# Designing a minibinder against a Listeria pentapeptide repeat-containing protein

Target, a pentapeptide repeat-containing protein from Listeria (possibly one domain of it): MKKITAPRIPDGDLVVYPDDTYMIEDIGEITEKIFKRTTLTGEIFEHFNLEIVVFDGCVFDSVSLVGVNLTDVIFRNCDLSNLDLMGAVIHRVRFENCKLIGVNFSDGTLRNCVFTDCYADYIAFRYANLKWVSFESGAYTNSDFSGAQLVDTYLERLDLNKAQFLNCALSGVDISTCIFESITALPQDLKGVSIDYSHAPALMPLFGIRVK

Starting binder, a 93-residue minibinder: GREEREKMLGAVEEKIKILDSLNRSELEEVARVMKSHLADEPDTEETREIFRLFNKAINPRLKEPNKEIFREALEMKKDLLEELIATGAEPES

Folding the sequences together gives this model.
């Protein structure tokens, strides 16, 4: 597995944000901040630049991050369900023990990202570009990678039941540690994928082969 | 590689020429494409500044997109690509 570059967070304490007052950034920048046990409701952070930011125990309710730049960011123990990150560019970001149900990364660009112990059913990466990304342990049922490009991207110990990989080449991808009863893919998408032998019956219908 | 950089350089030069005719939605798409390509280049202070300028220019809190800032982002990306092509520097691996 290729080493994935970690977020570059300074050793010192980050400034807790927001404090007892709310500030809406006119220029769209949030830098060197930590959000602790904060519920963000209805915030529109479209095309914001977030750099060196930690979200710890946060809930995002009706928040938009469309087109955001995230650099050196950690989401830890957060509920990001249904968060919209369409077209986002994210560098060196970690999602640790997060609820990511229905999160939208469509048309996004992800580099040096790790998702660990996440609950991410229905997460979407339609037409996203992933390079140096690792998904490590979690629920990804009904996830959507349709049209995505995966380069040096790892799927480890995931529940991929009903995941969609239409027009997403899995060449060089190893799903042998994952579980699924079915996935959606075209035969050409599976060329060069690595599986466990126990996965073979579930894949045969994609080739028009019935397993009795 | 070099071919992809040369193709992108041409795209950047084209967008600089037509920048004044682009509306907000078109600028947002250009920014997305330019940022996506730039993400394959080395992570430097220069590349981070280009990312910031693209988003700053199209920030939805602005009444109008700031095309002067957008042009600055495109010009910086153009100069970066010209330098990378001339030196043969490898993409970030």
């Amino acid at each position: 597995m290729k080493k994935i570059t970690a977020p570059r967070i300074p050793d010192g304490d980050l400034v807790v944000y927001p404090d007892d007052t709310y500030m809406i950034e006119d220029i769209g920048e949030i830098t060197e901040k930590i959000f602790k046990r904060t519920t963000l409701t209805g915030e529109i952070f479209e095309h914001f630049n977030l750099e060196i930011v930690v979200f710890d125990g946060c809930v995002f309710d009706s928040v938009s991050l469309v087109g955001v730049n995230l650099t050196d960011v950690i989401f830890r123990n957060c509920d990001l369900s249904n968060l919209d990150l369409m077209g986002a560019v994210i560098h060196r970001v970690r999602f640790e023990n997060c609820k990511l149900i229905g999160v939208n990364f469509s048309d996004g660009t992800l580099r040096n990202c790790v998702f660990t112990d996440c609950y991410a059913d229905y997460i979407a990466f339609r037409y996203a570009n992933l390079k140096w990304v690792s998904f490590e342990s979690g629920a990804y049922t009904n996830s959507d990678f349709s049209g995505a490009q995966l380069v040096d991207t790892y799927l480890e110990r995931l529940d991929l039941n009903k995941a969609q990989f239409l027009n997403c080449a899995l060449s060089g991808v190893d799903i042998s540690t994952c579980i699924f009863e079915s996935i959606t893919a075209l035969p050409q998408d599976l060329k060069g994928v690595s599986i466990d032998y126990s996965h073979a019956p579930a894949l045969m219908p994609l080739f028009g082969i019935r397993v009795k | 590689g070099r071919e992809e950089r040369e193709k992108m350089l041409g795209a950047v030069e084209e967008k600089i020429k037509i920048l004044d005719s682009l509306n907000r939605s078109e600028l947002e798409e250009v920014a997305r494409v330019m940022k996506s390509h730039l993400a394959d280049e080395p992570d430097t202070e220069e590349t981070r500044e280009i990312f910031r300028l693209f988003n700053k220019a199209i920030n939805p809190r602005l009444k109008e997109p700031n095309k002067e800032i957008f042009r600055e982002a495109l010009e910086m990306k153009k100069d970066l690509l010209e330098e990378l092509i001339a030196t043969g520097a490898e993409p970030e691996s």

Nothing here has been measured in a lab: the structures are computed, and each effect is called from a structure prediction model's own scoring of the interface.

## Helix 2 opposite the target's Arg111

The first mutant carries Ala39→Asn. Ala39 sits on the binder's helix 2, where its small side chain rests against the target's Arg111. With Asn39 in place, the binder is predicted to bind the target far less readily, so the starting design stays the best so far. The model no longer settles on a trustworthy placement, so there are no new contacts to read. A likely reason is size and polarity: Asn is bulkier than Ala and may not fit so close to the arginine.

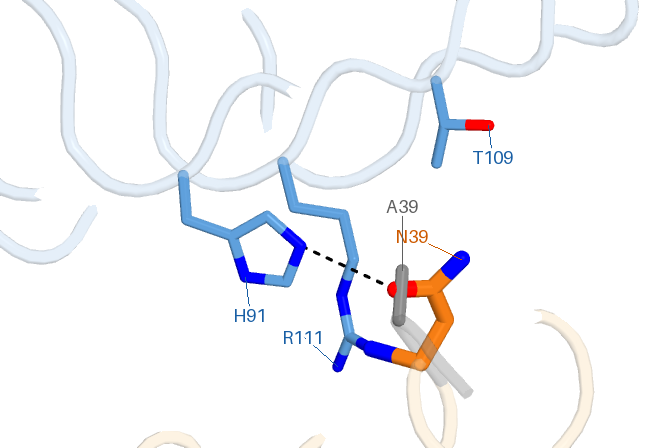
Close-up of Ala39→Asn, with the old side chain gray, the new one orange and the target's His91, Thr109 and Arg111 blue. Dashes in these pictures mark polar contacts in a single prediction; the text counts only contacts that most of the models share.

The next mutant combines Asp40→Asn + Ile58→Val. Asp40, also on helix 2, forms a salt bridge with the target's Arg111, while Ile58 on helix 3 packs against the target's His47. For this variant, the predicted strength of binding shrinks greatly, and the starting design is kept. Again no reliable pose emerges. Asn is close to Asp in size but has no charge, so losing the salt bridge probably contributes. The smaller Val58 may matter too, and the pair cannot be separated.

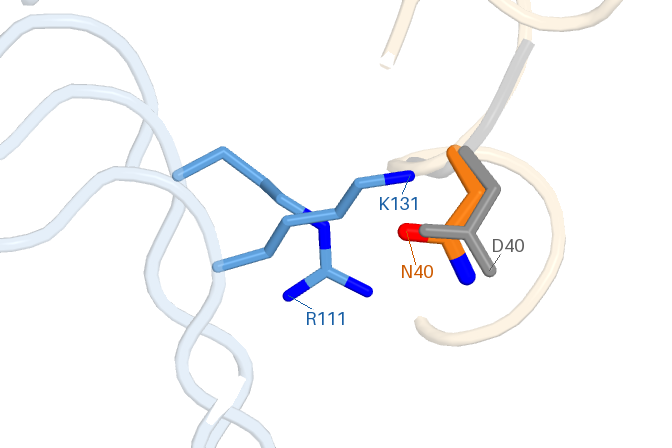
Close-up of Asp40→Asn laid onto the earlier design's pose, with the target's Arg111 and Lys131.

## Helix 3 and the middle of helix 2

This mutant carries Phe51→Lys + Ser93→Glu. Phe51, on helix 3, packs on the target's Val89 and His91, and its backbone hydrogen-bonds to the target's Asn69. Ser93, at the binder's tail end, only brushes the target's Lys2 and Trp132. The interaction between the target and this variant is predicted to benefit, and it becomes the best design so far. Lys51 keeps the backbone bond to Asn69 and gains a hydrogen bond to His91; Glu93 touches the target as lightly as Ser93 did. A polar side chain probably suits the space beside Asn69 and His91, though the two mutations are not tested apart.

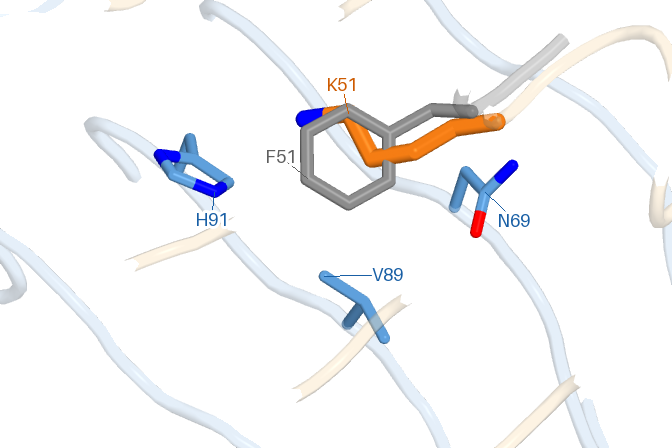
Close-up of Phe51→Lys, with the target's Asn69, Val89 and His91.

On that design comes Lys35→Tyr + Lys51→Gln + Glu92→Asp. Lys35, on helix 2, hydrogen-bonds to the target's Asn69 and to the backbone of its Gly67, and packs on its Val89. Lys51 has the contacts just described, and Glu92 lies loosely near the target's Arg92, Asn112 and Trp132. With all three changes, the binder is predicted to bind the target far less readily, and the mutant is dropped. Its placement is too uncertain to show what replaces the old contacts. The bulky ring of Tyr35 may be a poor stand-in for a slender, charged lysine, but any of the three could be involved.

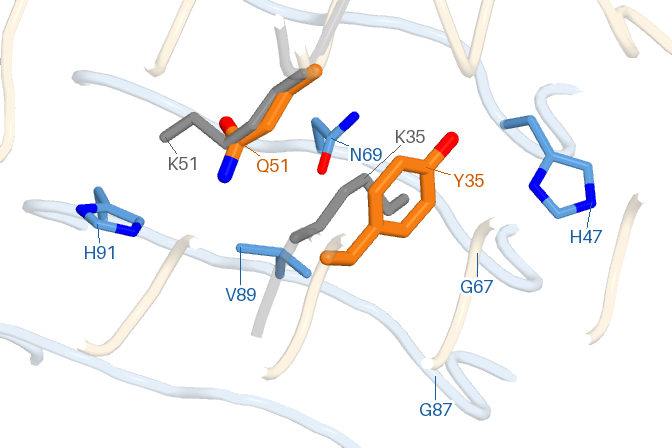
Close-up of Lys35→Tyr and Lys51→Gln, with the target's His47, Gly67, Asn69, Gly87, Val89 and His91.

Another mutant of the same parent joins Ser36→Arg + Asp40→Tyr + Glu93→Ile. Ser36 hydrogen-bonds to the target's Thr109, Asp40 holds its salt bridge with the target's Arg111, and Glu93 grazes the target's Lys2 and Trp132. For this variant, the predicted strength of binding shrinks greatly, and the parent remains the best design so far. The model finds no dependable pose. Tyr40, like Asn40 earlier, has no negative charge to offer Arg111, which is a plausible part of the loss; the large Arg36 may be another.

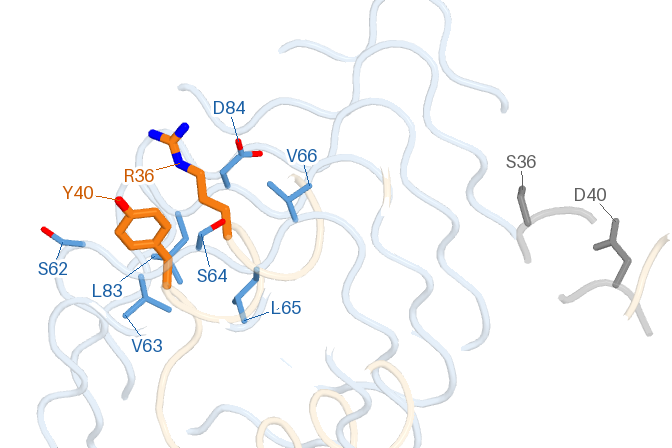
Close-up of Ser36→Arg and Asp40→Tyr laid onto the earlier design's pose, with the target's Ser62, Val63, Ser64, Leu65, Val66, Leu83 and Asp84.

## Around the target's His47 and Phe48

Asn59→Ser is tried alone. Asn59 lies in the loop after helix 3, in light contact with the target's Gly28 and Phe48. The interaction between the target and this variant is predicted to be essentially unaffected, so the mutation is not adopted here. Ser59 has no lasting contact with the target, and the binder's Asp43 loses its salt bridge to the target's Arg8. Asn59 probably contributes little, since its contacts are so slight to begin with.

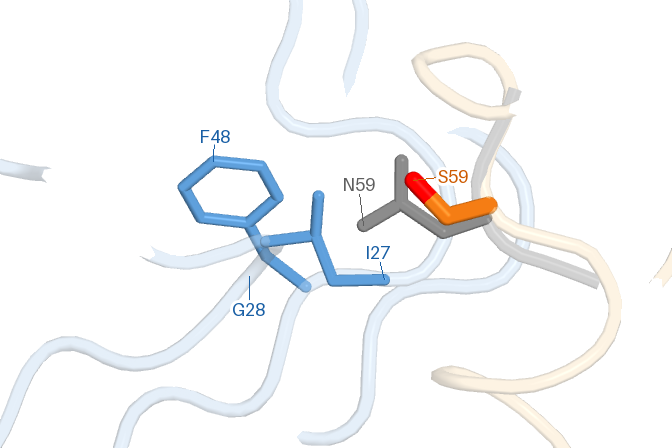
Close-up of Asn59→Ser, with the target's Ile27, Gly28 and Phe48.

Next, Glu28→Leu is tested by itself. Glu28 is on helix 2, lightly touching the target's His47. With Leu28, the binder is predicted to bind the target far less readily, and Glu28 is retained. No convincing pose is found. Leu swaps a charged side chain for a greasy one beside a histidine, which may be unfavorable, but so light a contact does not explain so large a loss.

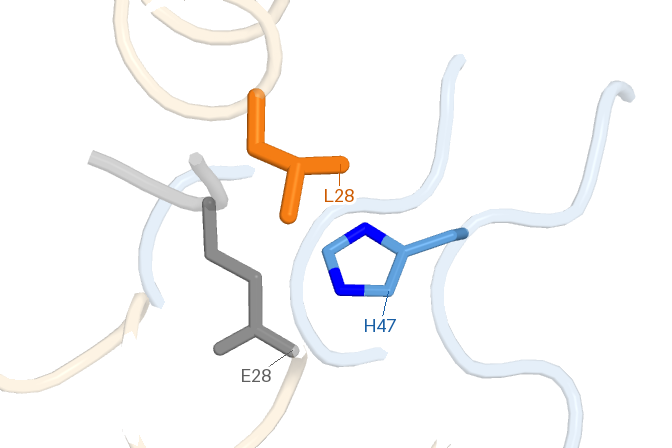
Close-up of Glu28→Leu laid onto the earlier design's pose, with the target's His47.

## The loop facing the target's Arg8 and Arg92

This mutant has Asp43→Thr + Glu92→Asp + Glu93→Ala. Asp43, in the loop between helices 2 and 3, forms salt bridges with the target's Arg8 and Arg92. Glu92 and Glu93 make only loose contacts, the former near Arg92, Asn112 and Trp132 and the latter near Lys2 and Trp132. For this variant, the predicted strength of binding shrinks greatly, and the best design so far does not change. The pose is again unreliable. Thr43 is uncharged and cannot form salt bridges with the two arginines, a likely factor among three mutations.

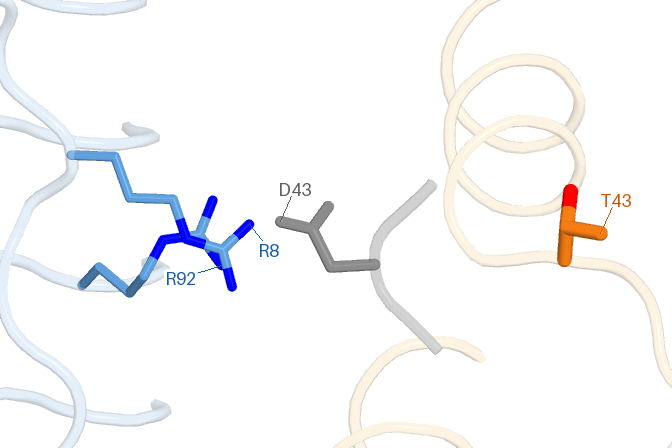
Close-up of Asp43→Thr laid onto the earlier design's pose, with the target's Arg8 and Arg92.

Asp43→Ala then stands alone, again replacing the residue that pairs with the target's Arg8 and Arg92. The interaction between the target and this variant is predicted to suffer badly, and Asp43 is kept. Ala43 just skims the target's His91 and Arg92. Elsewhere, the binder's Arg48 moves away from Arg8 and Arg92 to a salt bridge with the target's Glu51, its Arg52 packs on the target's Glu29, and its Lys51 loses the hydrogen bond to His91. The new contacts evidently do not compensate, and the missing negative charge is the likeliest cause.

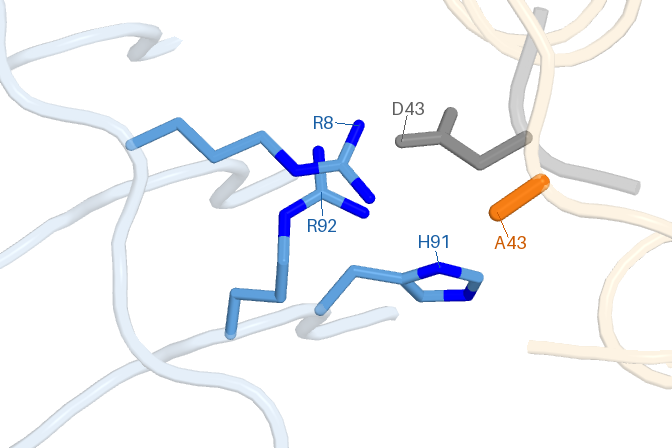
Close-up of Asp43→Ala, with the target's Arg8, His91 and Arg92.

## The end of helix 3, and helix 1 behind it

Here the mutations are Lys56→Arg + Ile58→Leu + Asn59→Ser. Lys56 has no lasting contact, Ile58 packs on the target's His47, and Asn59 lies lightly against Gly28 and Phe48. With this trio, the binder is predicted to bind the target more readily, and all three mutations are carried forward. Arg56 forms a salt bridge with the target's Glu29, Leu58 still packs on His47, and Ser59 makes no steady contact. The binder's Glu28 now packs on His47 too, while Lys51 loses its bond to His91 and Pro60 its packing on His47. The new charge pairing at Glu29 is a plausible source of the gain, but Leu58 is not ruled out.

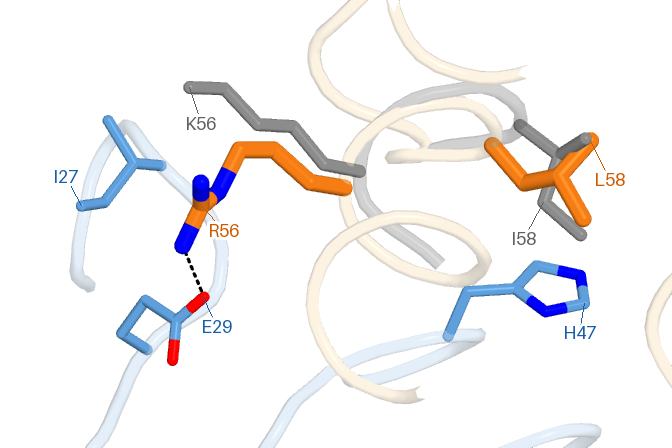
Close-up of Lys56→Arg and Ile58→Leu, with the target's Ile27, Glu29 and His47.

On this new parent comes Glu13→Lys. Glu13 is on helix 1 and has no steady contact with the target. For this variant, the predicted strength of binding shrinks greatly, and Glu13 stays. No sound pose is available, and the contacts offer no explanation. Reversing the charge might disturb the binder itself, but that is only a guess.

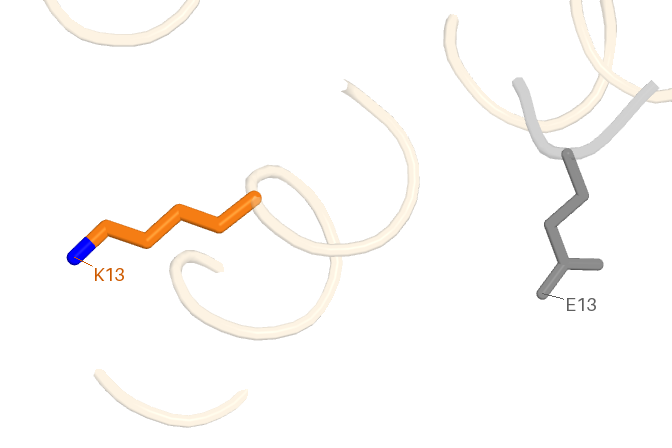
Close-up of Glu13→Lys laid onto the earlier design's pose, with no target residue near enough to be drawn.

## Polar anchors on helices 2 and 3

The next mutant unites Arg32→Lys + Asn55→Asp + Glu93→Asp. Arg32 packs on the target's Gly87. The side chain of Asn55 hydrogen-bonds to the backbone of the target's His47, Phe48 and Gly67 and packs on His47, and the backbone of Glu93 bonds to the target's Lys2. The interaction between the target and this variant is predicted to suffer badly, so the parent is kept. No credible placement remains. Asp55 is about the size of Asn but negatively charged, and may not replace its hydrogen bonds; the other two changes could also contribute.

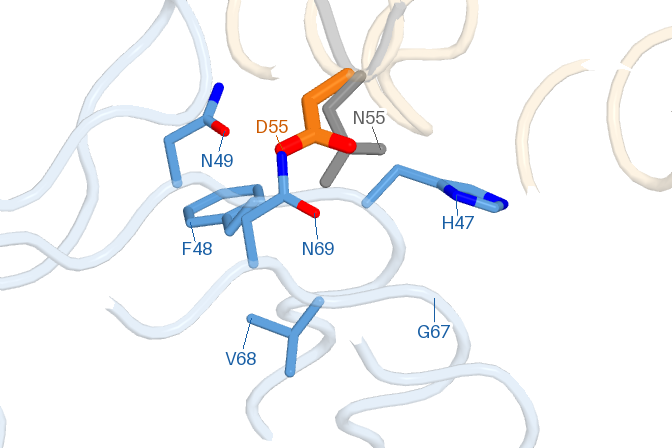
Close-up of Asn55→Asp laid onto the earlier design's pose, with the target's His47, Phe48, Asn49, Gly67, Val68 and Asn69.

Lys35→Val + Asp43→Leu + Arg52→Met follows. Lys35 bonds to Gly67 and Asn69, Asp43 pairs with Arg8 and Arg92, and Arg52 forms a salt bridge with the target's Glu51 while its backbone bonds to Asn49. With these changes, the binder is predicted to bind the target far less readily, and none is retained. The pose is lost. Three charged side chains give way to greasy ones, which probably removes several pairings at once, though their shares are unknown.

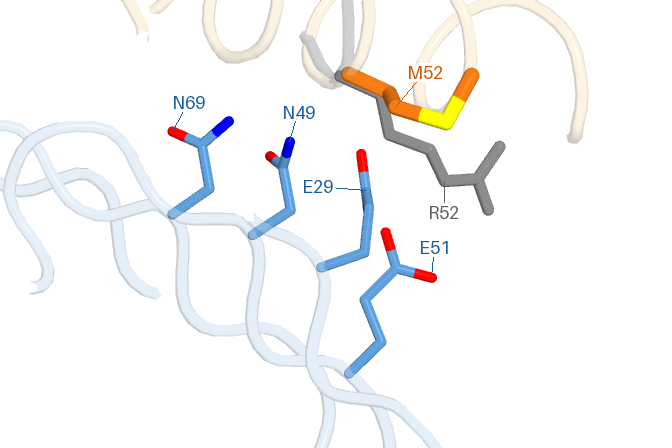
Close-up of Arg52→Met laid onto the earlier design's pose, with the target's Glu29, Asn49, Glu51 and Asn69.

## Residue 60 beside the target's Glu46

Pro60→Ser is a single mutation in the loop after helix 3. Pro60 packs on the target's Ile44, Glu46 and Phe48. For this variant, the predicted strength of binding grows, and it becomes the best design so far. The side chain of Ser60 hydrogen-bonds to the backbone of Ile44 and Glu46, a further bond joins its backbone to that of Glu46, and it still packs on Glu46. A small polar residue can probably use this exposed backbone in a way proline cannot.

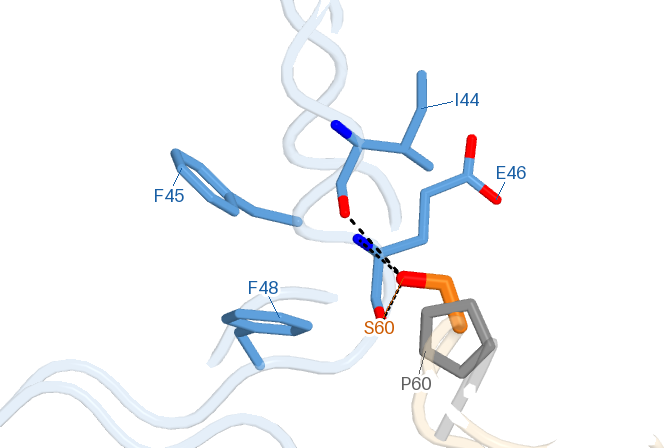
Close-up of Pro60→Ser, with the target's Ile44, Phe45, Glu46 and Phe48.

Lys35→Val + Ser60→Glu builds on that design. Lys35 still bonds to Gly67 and Asn69 and packs on Val89, and Ser60 has the bonds just described. The interaction between the target and this variant is predicted to suffer badly, and the mutant is set aside. Val35 keeps only the packing on Val89. Glu60 packs on Ile44 but brings its negative charge close to Glu46, and the binder's Ala39 no longer packs on Arg111. Lost hydrogen bonds and the clash of like charges both probably weigh in.

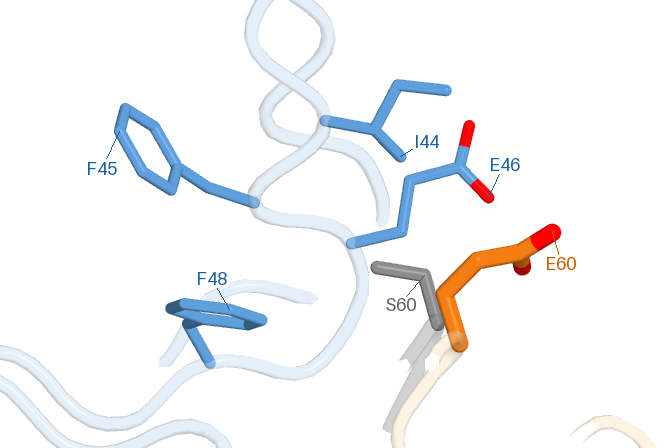
Close-up of Ser60→Glu, with the target's Ile44, Phe45, Glu46 and Phe48.

The overall best is therefore the Pro60→Ser mutant, which also carries Phe51→Lys, Ser93→Glu, Lys56→Arg, Ile58→Leu and Asn59→Ser. Its binding is predicted to be far stronger than the starting design's.

Final binder: GREEREKMLGAVEEKIKILDSLNRSELEEVARVMKSHLADEPDTEETREIKRLFNRALSSRLKEPNKEIFREALEMKKDLLEELIATGAEPEE

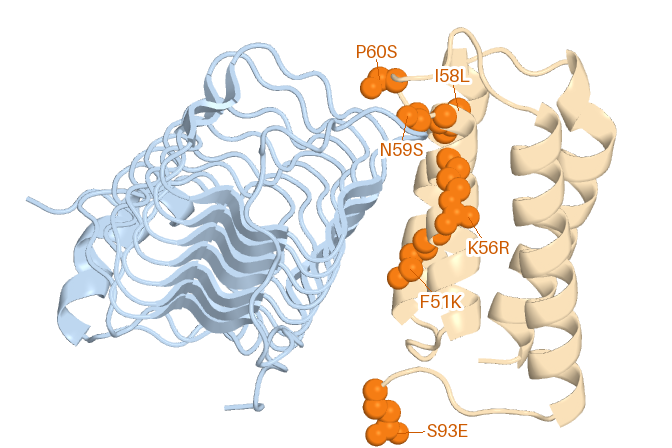
The whole final complex, with the target pale blue, the binder pale orange and the side chains that differ from the start shown as orange spheres.

## What this target wants from a binder

The predictions favor a binder that matches the target's charges and hydrogen-bonds to its exposed backbone. The clearest case is position 43, where a negative side chain faces Arg8 and Arg92: Ala alone is costly there. Asp40 appears to play the same part for Arg111, although its replacements are tested only in company. Next to it, position 39 favors a small residue such as Ala over Asn.

Lys35, Arg52 and Asn55 are best left as they are, with the caution that their replacements always come with other mutations. Lys51 and Arg56 suggest that long, positively charged side chains suit the areas near His91 and Glu29, and an aliphatic residue at 58 packs on His47. Position 60 favors a small polar serine, and a negative charge so near Glu46 is best avoided. Position 59 tolerates Ser.

Glu28 and Glu13 also deserve to stay, even though their contacts do not explain how costly their replacements are predicted to be. Overall, the predictions advise against putting greasy side chains where charged ones pair with the target, and against assuming that a residue far from the interface is free to change.